Q: The target is bacterial S23 ribosomal protein, with this sequence: MKIEKFEDIIAWQKAKELTLLSYRNFSCIKDYSFKDQINRASVSVMNNIAEGYERMGDKEFKKFLYISKGSCGEVRSMLYLALELKYIDKKRV

The starting minibinder is: MSEALKFAIEQLSLNVELFKEILESERFKKLVKNGDEELKKAFEDDVEAQKKLIEKIKKKAEENQ

Predicted starting complex, target first:
Amino acid sequence: MKIEKFEDIIAWQKAKELTLLSYRNFSCIKDYSFKDQINRASVSVMNNIAEGYERMGDKEFKKFLYISKGSCGEVRSMLYLALELKYIDKKRV
Amino acid sequence: MSEALKFAIEQLSLNVELFKEILESERFKKLVKNGDEELKKAFEDDVEAQKKLIEKIKKKAEENQ
Repeated sequence: MKIEKFEDIIAWQKAKELTLLSYRNFSCIKDYSFKDQINRASVSVMNNIAEGYERMGDKEFKKFLYISKGSCGEVRSMLYLALELKYIDKKRV
Repeated sequence: MSEALKFAIEQLSLNVELFKEILESERFKKLVKNGDEELKKAFEDDVEAQKKLIEKIKKKAEENQ
């Protein structure tokens, strides 16, 4: 297998788009705790994909993909919370 | 739609694309070809879970219109 720079890996490029989207879309939101957590999770997705592709061993590749997958799960968990605690874009009581 | 819900839909959509690109990558395919079908299923299940959440968020947003 040819060793390629992670910058050329489409999955990493998509993870970078996701991270940039997160920073851009939350620039004006007052919920700083939510913003901080989701931005950190997005960066973790991006960085763990990069680390997986930097590693030559298949065990390490798989390990870092699972870590990245776990960070995506963190985002999903936070979105379930947003549905429950933010009561969507208007309050439902 | 709230900013959090708009972000949620955009984020999950990018996550779906991201996981599809991982599933299509040659290095990932080699792991699956060598017998790591659990890894493939784990990523495919997450794609499905994320799609379902996108639908749920969109449905909630429509109820508020």

A: All structures and binding effects here are computed estimates, untested by experiment.

Q: Is the binder substitution E10R an upgrade?

A: No, it is predicted to be more of a sidegrade, so the starting design stays. Glutamate and arginine at this helix 1 position both rest against target L21, suggesting that their carbon stems matter more than their charges.

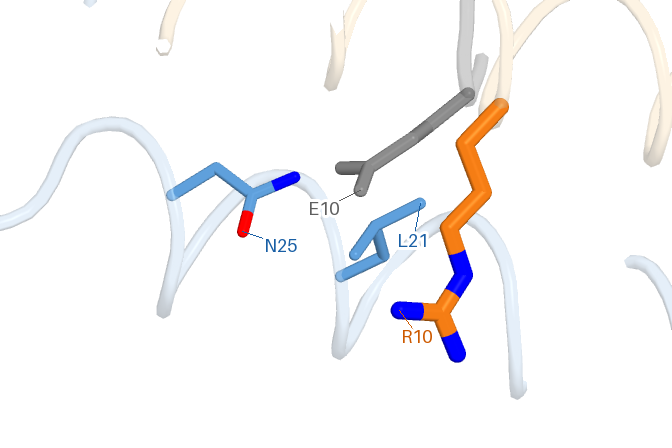
E10R beside target L21 and N25, with the old side chain gray, the new one orange and target residues blue. The close-ups each come from a single predicted structure, whose polar contacts are dashed; the text counts only contacts that most of the models share.

Q: What is the net effect of I22L, L39M and F43L?

A: No net effect on binding is predicted, and none is kept. In helix 1, L22 retains target L65 and adds A11. In helix 3, M39 trades target K62 for L65 while holding Y66, and L43 keeps target K69 but loses L65. These hydrophobic swaps seem mainly to redistribute contacts.

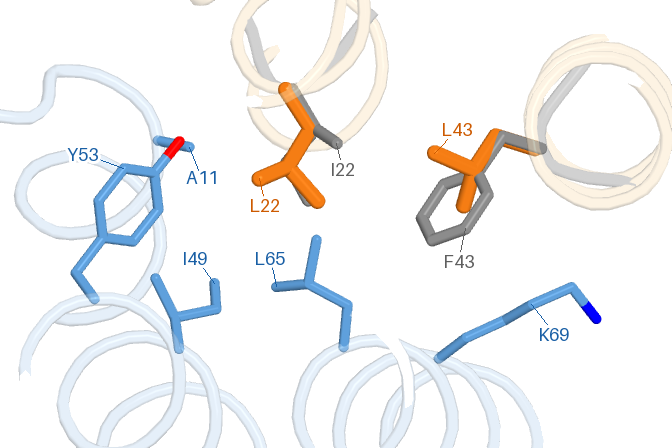
I22L and F43L near target A11, L65 and K69.

Q: What do F7I, S25V, L31F and N64K do to binding?

A: They greatly weaken predicted binding and are dropped. Originally, binder F7 lies against target N25, binder S25 hydrogen-bonds from a loop to target Y53, binder L31 meets target D58 and F61, and binder N64 grazes target D89. Valine cannot make serine's side-chain hydrogen bond, but the variant has no reliable pose, leaving the cause unresolved.

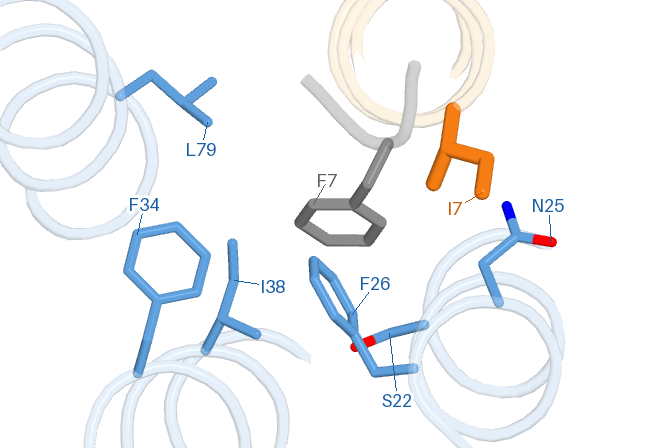
F7I laid onto the earlier design's pose, near target S22, N25 and F26.

Q: Is A4G an upgrade?

A: Yes, a predicted upgrade, and it becomes the current lead. Early in helix 1, alanine has no consistent partner, whereas glycine brushes target N25 and I88. Removing the methyl group may let the helix settle differently, though such faint contacts hardly explain the gain.

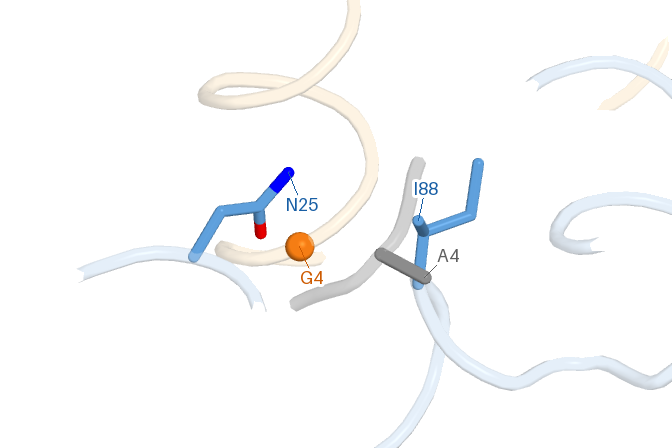
A4G near target N25 and I88, with the old binder laid onto the new pose.

Q: What is the net effect of L14F, F19G and L31V?

A: A large net loss in modelled binding, so the current lead stands. In helix 1, F14 gives up target E17 and reaches a wider patch including V45 and I49, but G19 loses phenylalanine's contacts with target K69 and C72. In helix 2, the shorter V31 only skims target D58 and F61. Lost packing and a flexible glycine within the helix may outweigh the additions.

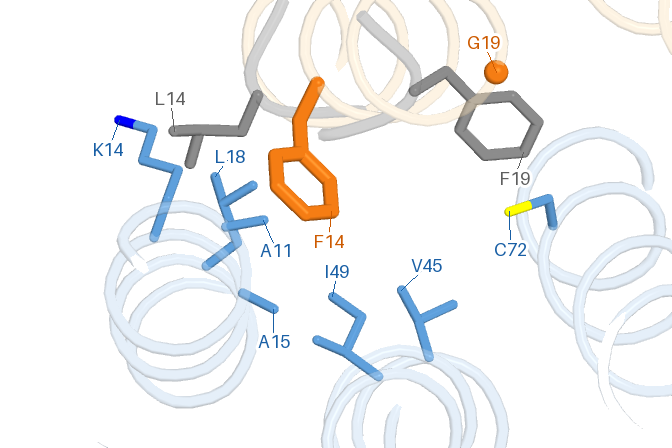
L14F and F19G with target L18, V45, I49 and C72.

Q: What does S2T do to binding?

A: Nothing notable; predicted binding holds steady, and serine stays. Both residues offer a hydroxyl at this loop position, and both hydrogen-bond to target D89.

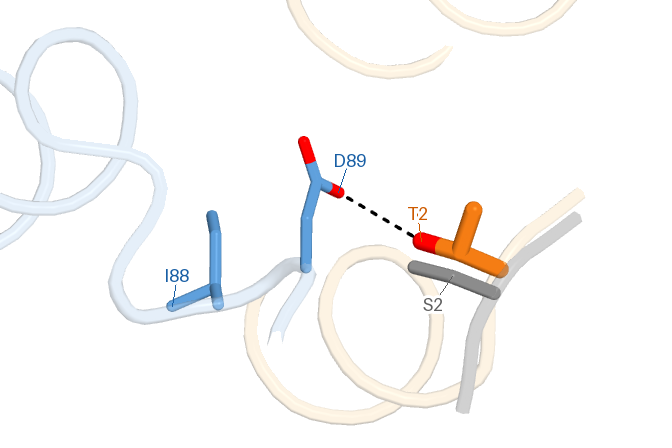
S2T beside target I88 and D89.

Q: Is A8S an upgrade?

A: Yes, a computed upgrade, and it joins A4G in the current lead. This helix 1 position exchanges alanine's contact with target I88 for a hydrogen bond to target N25. Serine probably suits the site because it supplies a polar partner with little added bulk. Neighboring binder F7 also gains target R24.

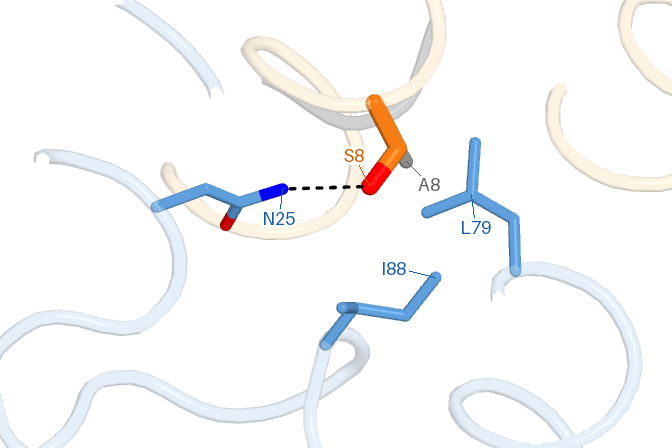
A8S with target N25, L79 and I88.

Q: What is the net effect of D36Y, L53W and N64F?

A: A large predicted loss in binding, and all are discarded. D36Y removes the loop charge that pairs with target K62. L53W puts a bulky ring where leucine meets target R76 and Y80, and N64F replaces a residue at the fringe of target D89. Lost attraction or crowding could contribute, but the variant cannot be placed reliably enough to tell.

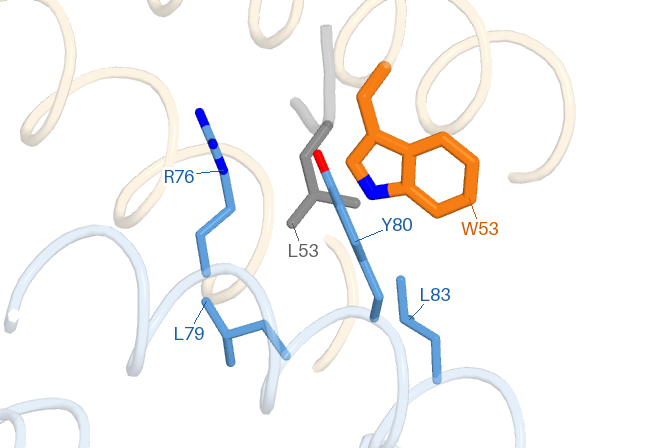
L53W near target R76, L79, Y80 and L83.

Q: What do L12M, E21R and L53A do to binding?

A: They sharply weaken computed binding and are not kept. M12 retains target L79 and adds Y80. R21 still meets target I10 and A11, but brings positive charge near K14. A53 loses target R76 and scarcely reaches Y80, while binder S2 and L5 lose their hydrogen bonds to target I88. Loosening at both helix 3 and the binder's N-terminus may be responsible.

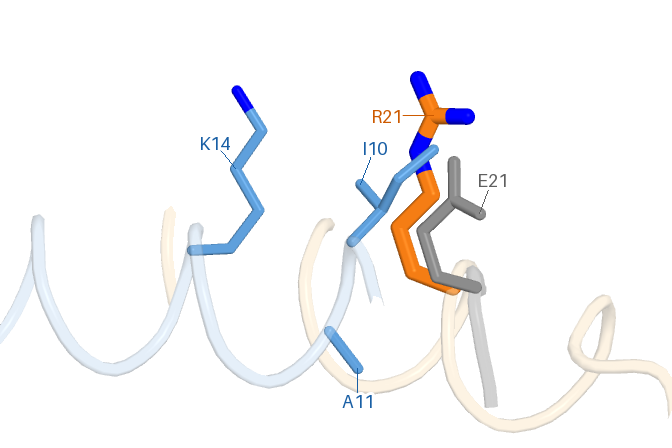
E21R beside target I10, A11 and K14.

Q: Are F7L, L18M and I22L an upgrade?

A: Yes, a predicted upgrade, and these helix 1 substitutions enter the current lead. L7 keeps target R24 and N25 but releases L21. M18 retains target A11, K14 and A15 and extends to V45 and I49, a hydrophobic patch that plausibly suits its long, flexible chain. L22 keeps target A11 and L65. Binder E3 also gains a salt bridge to target R24, so no single substitution can take the credit.

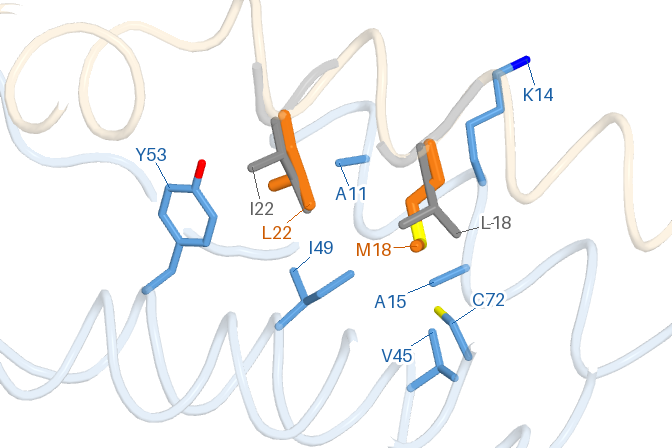
L18M and I22L with target A11, A15, V45 and I49.

Q: What is the net effect of E10D?

A: No net effect on binding is expected, so glutamate remains. Either acid only grazes target L21. Binder S25 and R27 lose some hydrogen bonds to the target, without an evident cost.

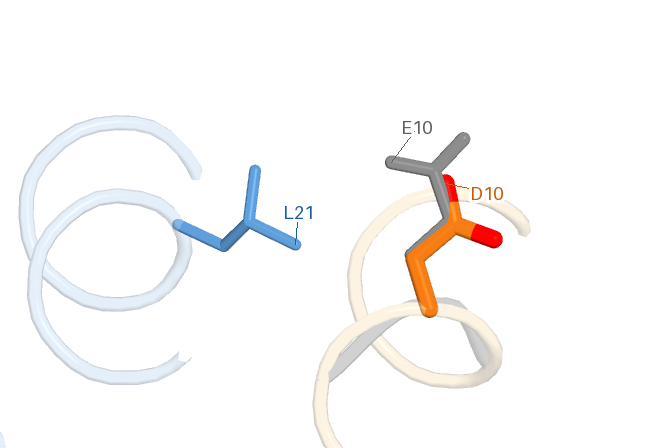
E10D beside target L21.

Q: What do L5R, N15L, E26Y and D46G do to binding?

A: They severely weaken predicted binding and are rejected. In the current lead, binder L5 nestles against target I88 and D89, binder N15 meets target L18 and C72, binder E26 brushes target E4, and binder D46 forms a salt bridge with target K69. Charging a hydrophobic contact and replacing a helical acid with glycine could both hurt, but without a dependable pose this is conjecture.

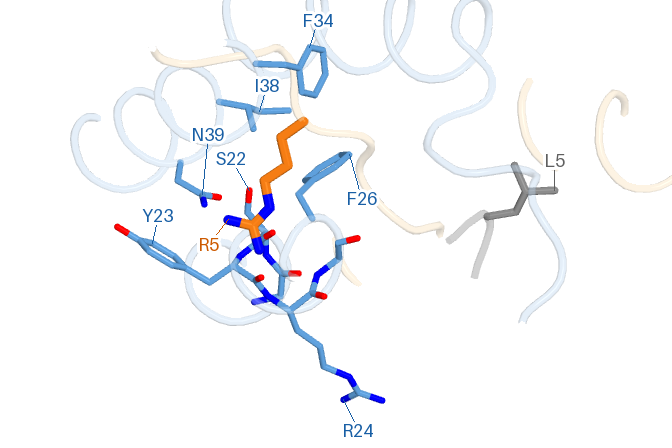
L5R laid onto the earlier design's pose, near target S22, R24, N25 and F26.

Q: Is E26A an upgrade?

A: No, a predicted sidegrade, and it is not adopted. This helix 2 glutamate only just reaches target E4, and alanine has no consistent contact. Any repulsion between the acids seems too weak to matter.

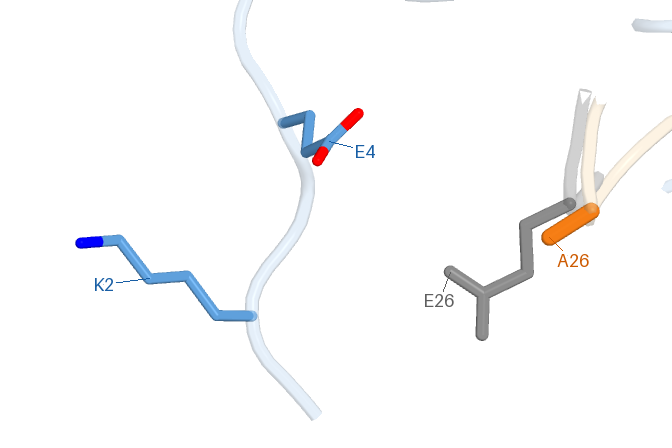
E26A near target K2 and E4.

Q: What is the net effect of Q11M, K30R, K56I and K60Y?

A: A net gain in predicted binding, making this variant the current lead. In helix 1, M11 gives up a hydrogen bond to target N25 but adds L18 to its contacts with L21 and S22, a largely nonpolar setting suited to methionine. In helix 2, R30 turns a marginal contact with target D58 into a salt bridge.

In helix 3, I56 keeps target Y80 and loses L83. Y60 retains target L83 and hydrogen-bonds to K86 and D89, giving up lysine's salt bridge to D89 but removing a positive charge beside K86. Better packing and charge matching may both help, though the contributions cannot be separated.

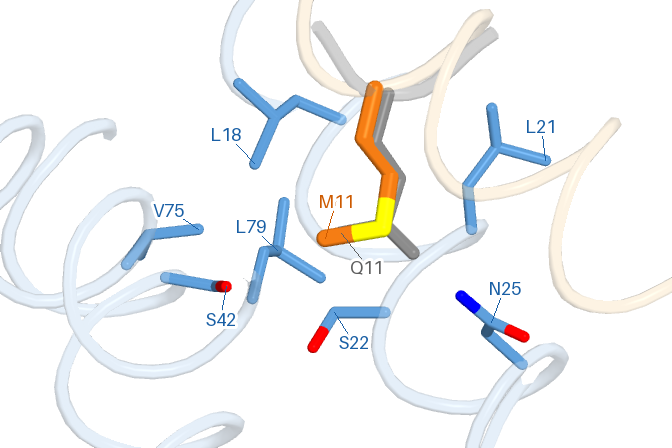
Q11M with target L18, L21, S22 and N25.

Q: What do N15V, E17W, A49T and Q50D do to binding?

A: Nothing notable in the predictions, so the current lead stays. V15 keeps target L18 and C72, and T49 keeps target R76. W17 lies against target K14 without glutamate's salt bridge. D50 turns a faint contact with target R76 into a salt bridge, but binder D46 loses its own to that arginine, and binder R30 loses its bridge to target D58. The changes appear to cancel.

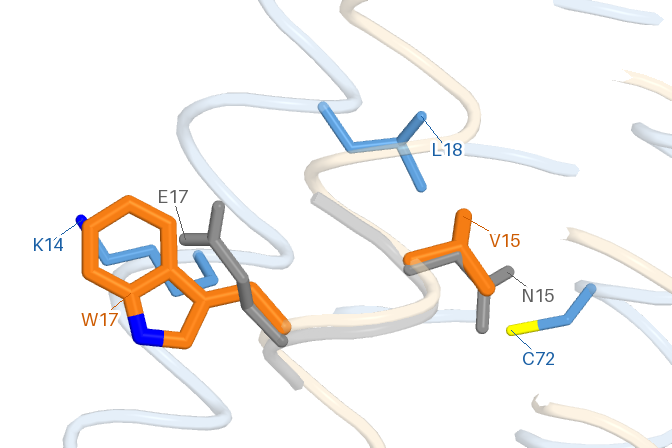
N15V and E17W beside target K14, L18 and C72.

Q: Are E17A, F19Y and L22I an upgrade?

A: No, a computed sidegrade, and none is carried forward. A17 touches target K14 without the salt bridge, Y19 keeps target C72 but loses K69, and I22 preserves target A11 and L65. This suggests that the bridge to K14 is dispensable and that similar side chains can serve at binder positions 19 and 22.

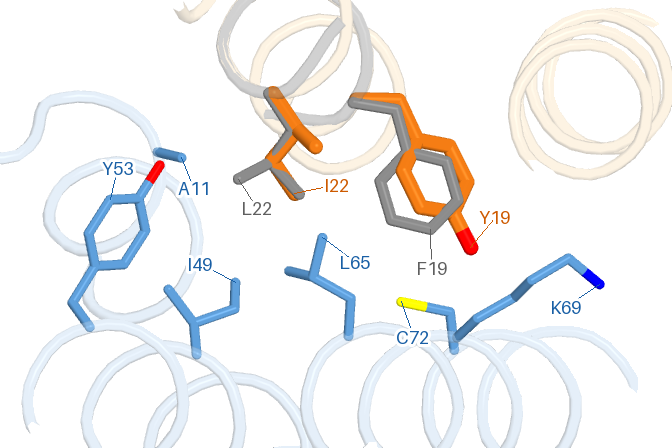
L22I and F19Y with target A11, L65, K69 and C72.

Q: What is the net effect of M11F, L31H and A42E?

A: A net loss in predicted binding, so they are dropped. F11 keeps methionine's partners and adds target V75 and L79. E42 hydrogen-bonds to target Y66, which alanine only skims. H31 gains a hydrogen bond to the backbone of target D58 but loses F61, and binder D46 loses its salt bridge to target R76. Those losses may outweigh the new contacts.

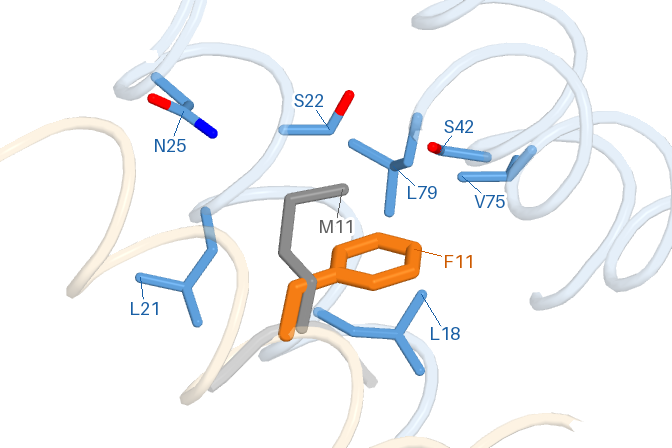
M11F with target L18, L21, S22, V75 and L79.

Q: What does A42S do to binding?

A: Predicted binding holds steady, and alanine stays. In helix 3, serine replaces glancing contacts with target Y66 and K69 with a hydrogen bond to K69. That bond may merely repay the cost of displacing water.

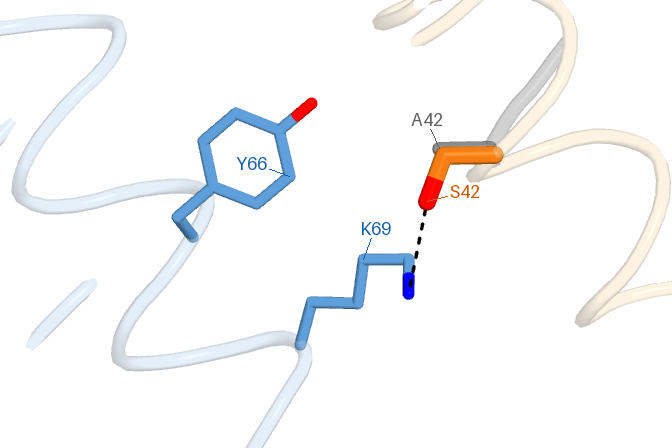
A42S beside target Y66 and K69.

Q: Which design comes out best overall?

A: The one carrying A4G, F7L, A8S, Q11M, L18M, I22L, K30R, K56I and K60Y. It is predicted to bind far better than the start, with a confidently modelled interface.

Its sequence is: MSEGLKLSIEMLSLNVEMFKELLESERFKRLVKNGDEELKKAFEDDVEAQKKLIEIIKKYAEENQ

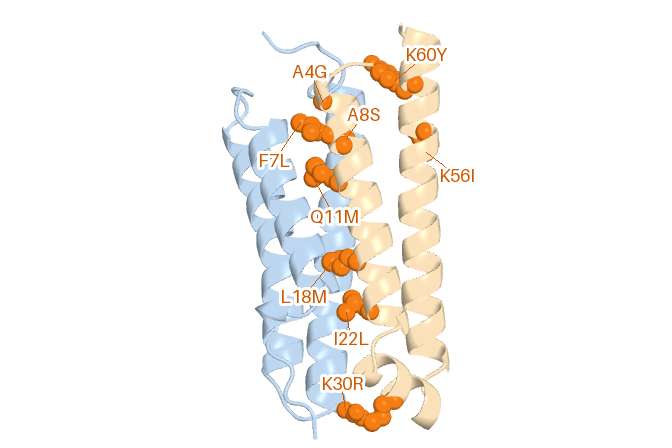
The final complex, with the target pale blue, the binder pale orange and side chains that differ from the start as orange spheres.

Q: What does this target want from a binder?

A: The predictions favor a hydrophobic face on helix 1: binder M11 and L14 against target L18 and L21, binder M18 reaching target V45 and I49, an aromatic at 19 beside target C72, and leucine or isoleucine at 22 against target L65. Near the N-terminus, they favor binder L5 against target I88, glycine at 4, and a small hydroxyl at 8 for target N25. Only A4G and A8S show gains in isolation.

Around that face, the favored design pairs binder E3, R30, D36 and D46 with the opposite charges of target R24, D58, K62 and R76, respectively. Binder R27 hydrogen-bonds to the backbone around target G52 to G57, and binder Y60 to both target K86 and D89.

The predictions favor keeping binder L31 against target F61 and binder L53 against target Y80: every variant replacing either fares worse, though always alongside other substitutions. With the same caveat, they argue against glycine at binder 19 or 46, arginine at 5 and tyrosine at 36. Binder positions 2, 10 and 26 tolerate the single substitutions tried, and an extra hydrogen bond or salt bridge does not by itself ensure stronger predicted binding.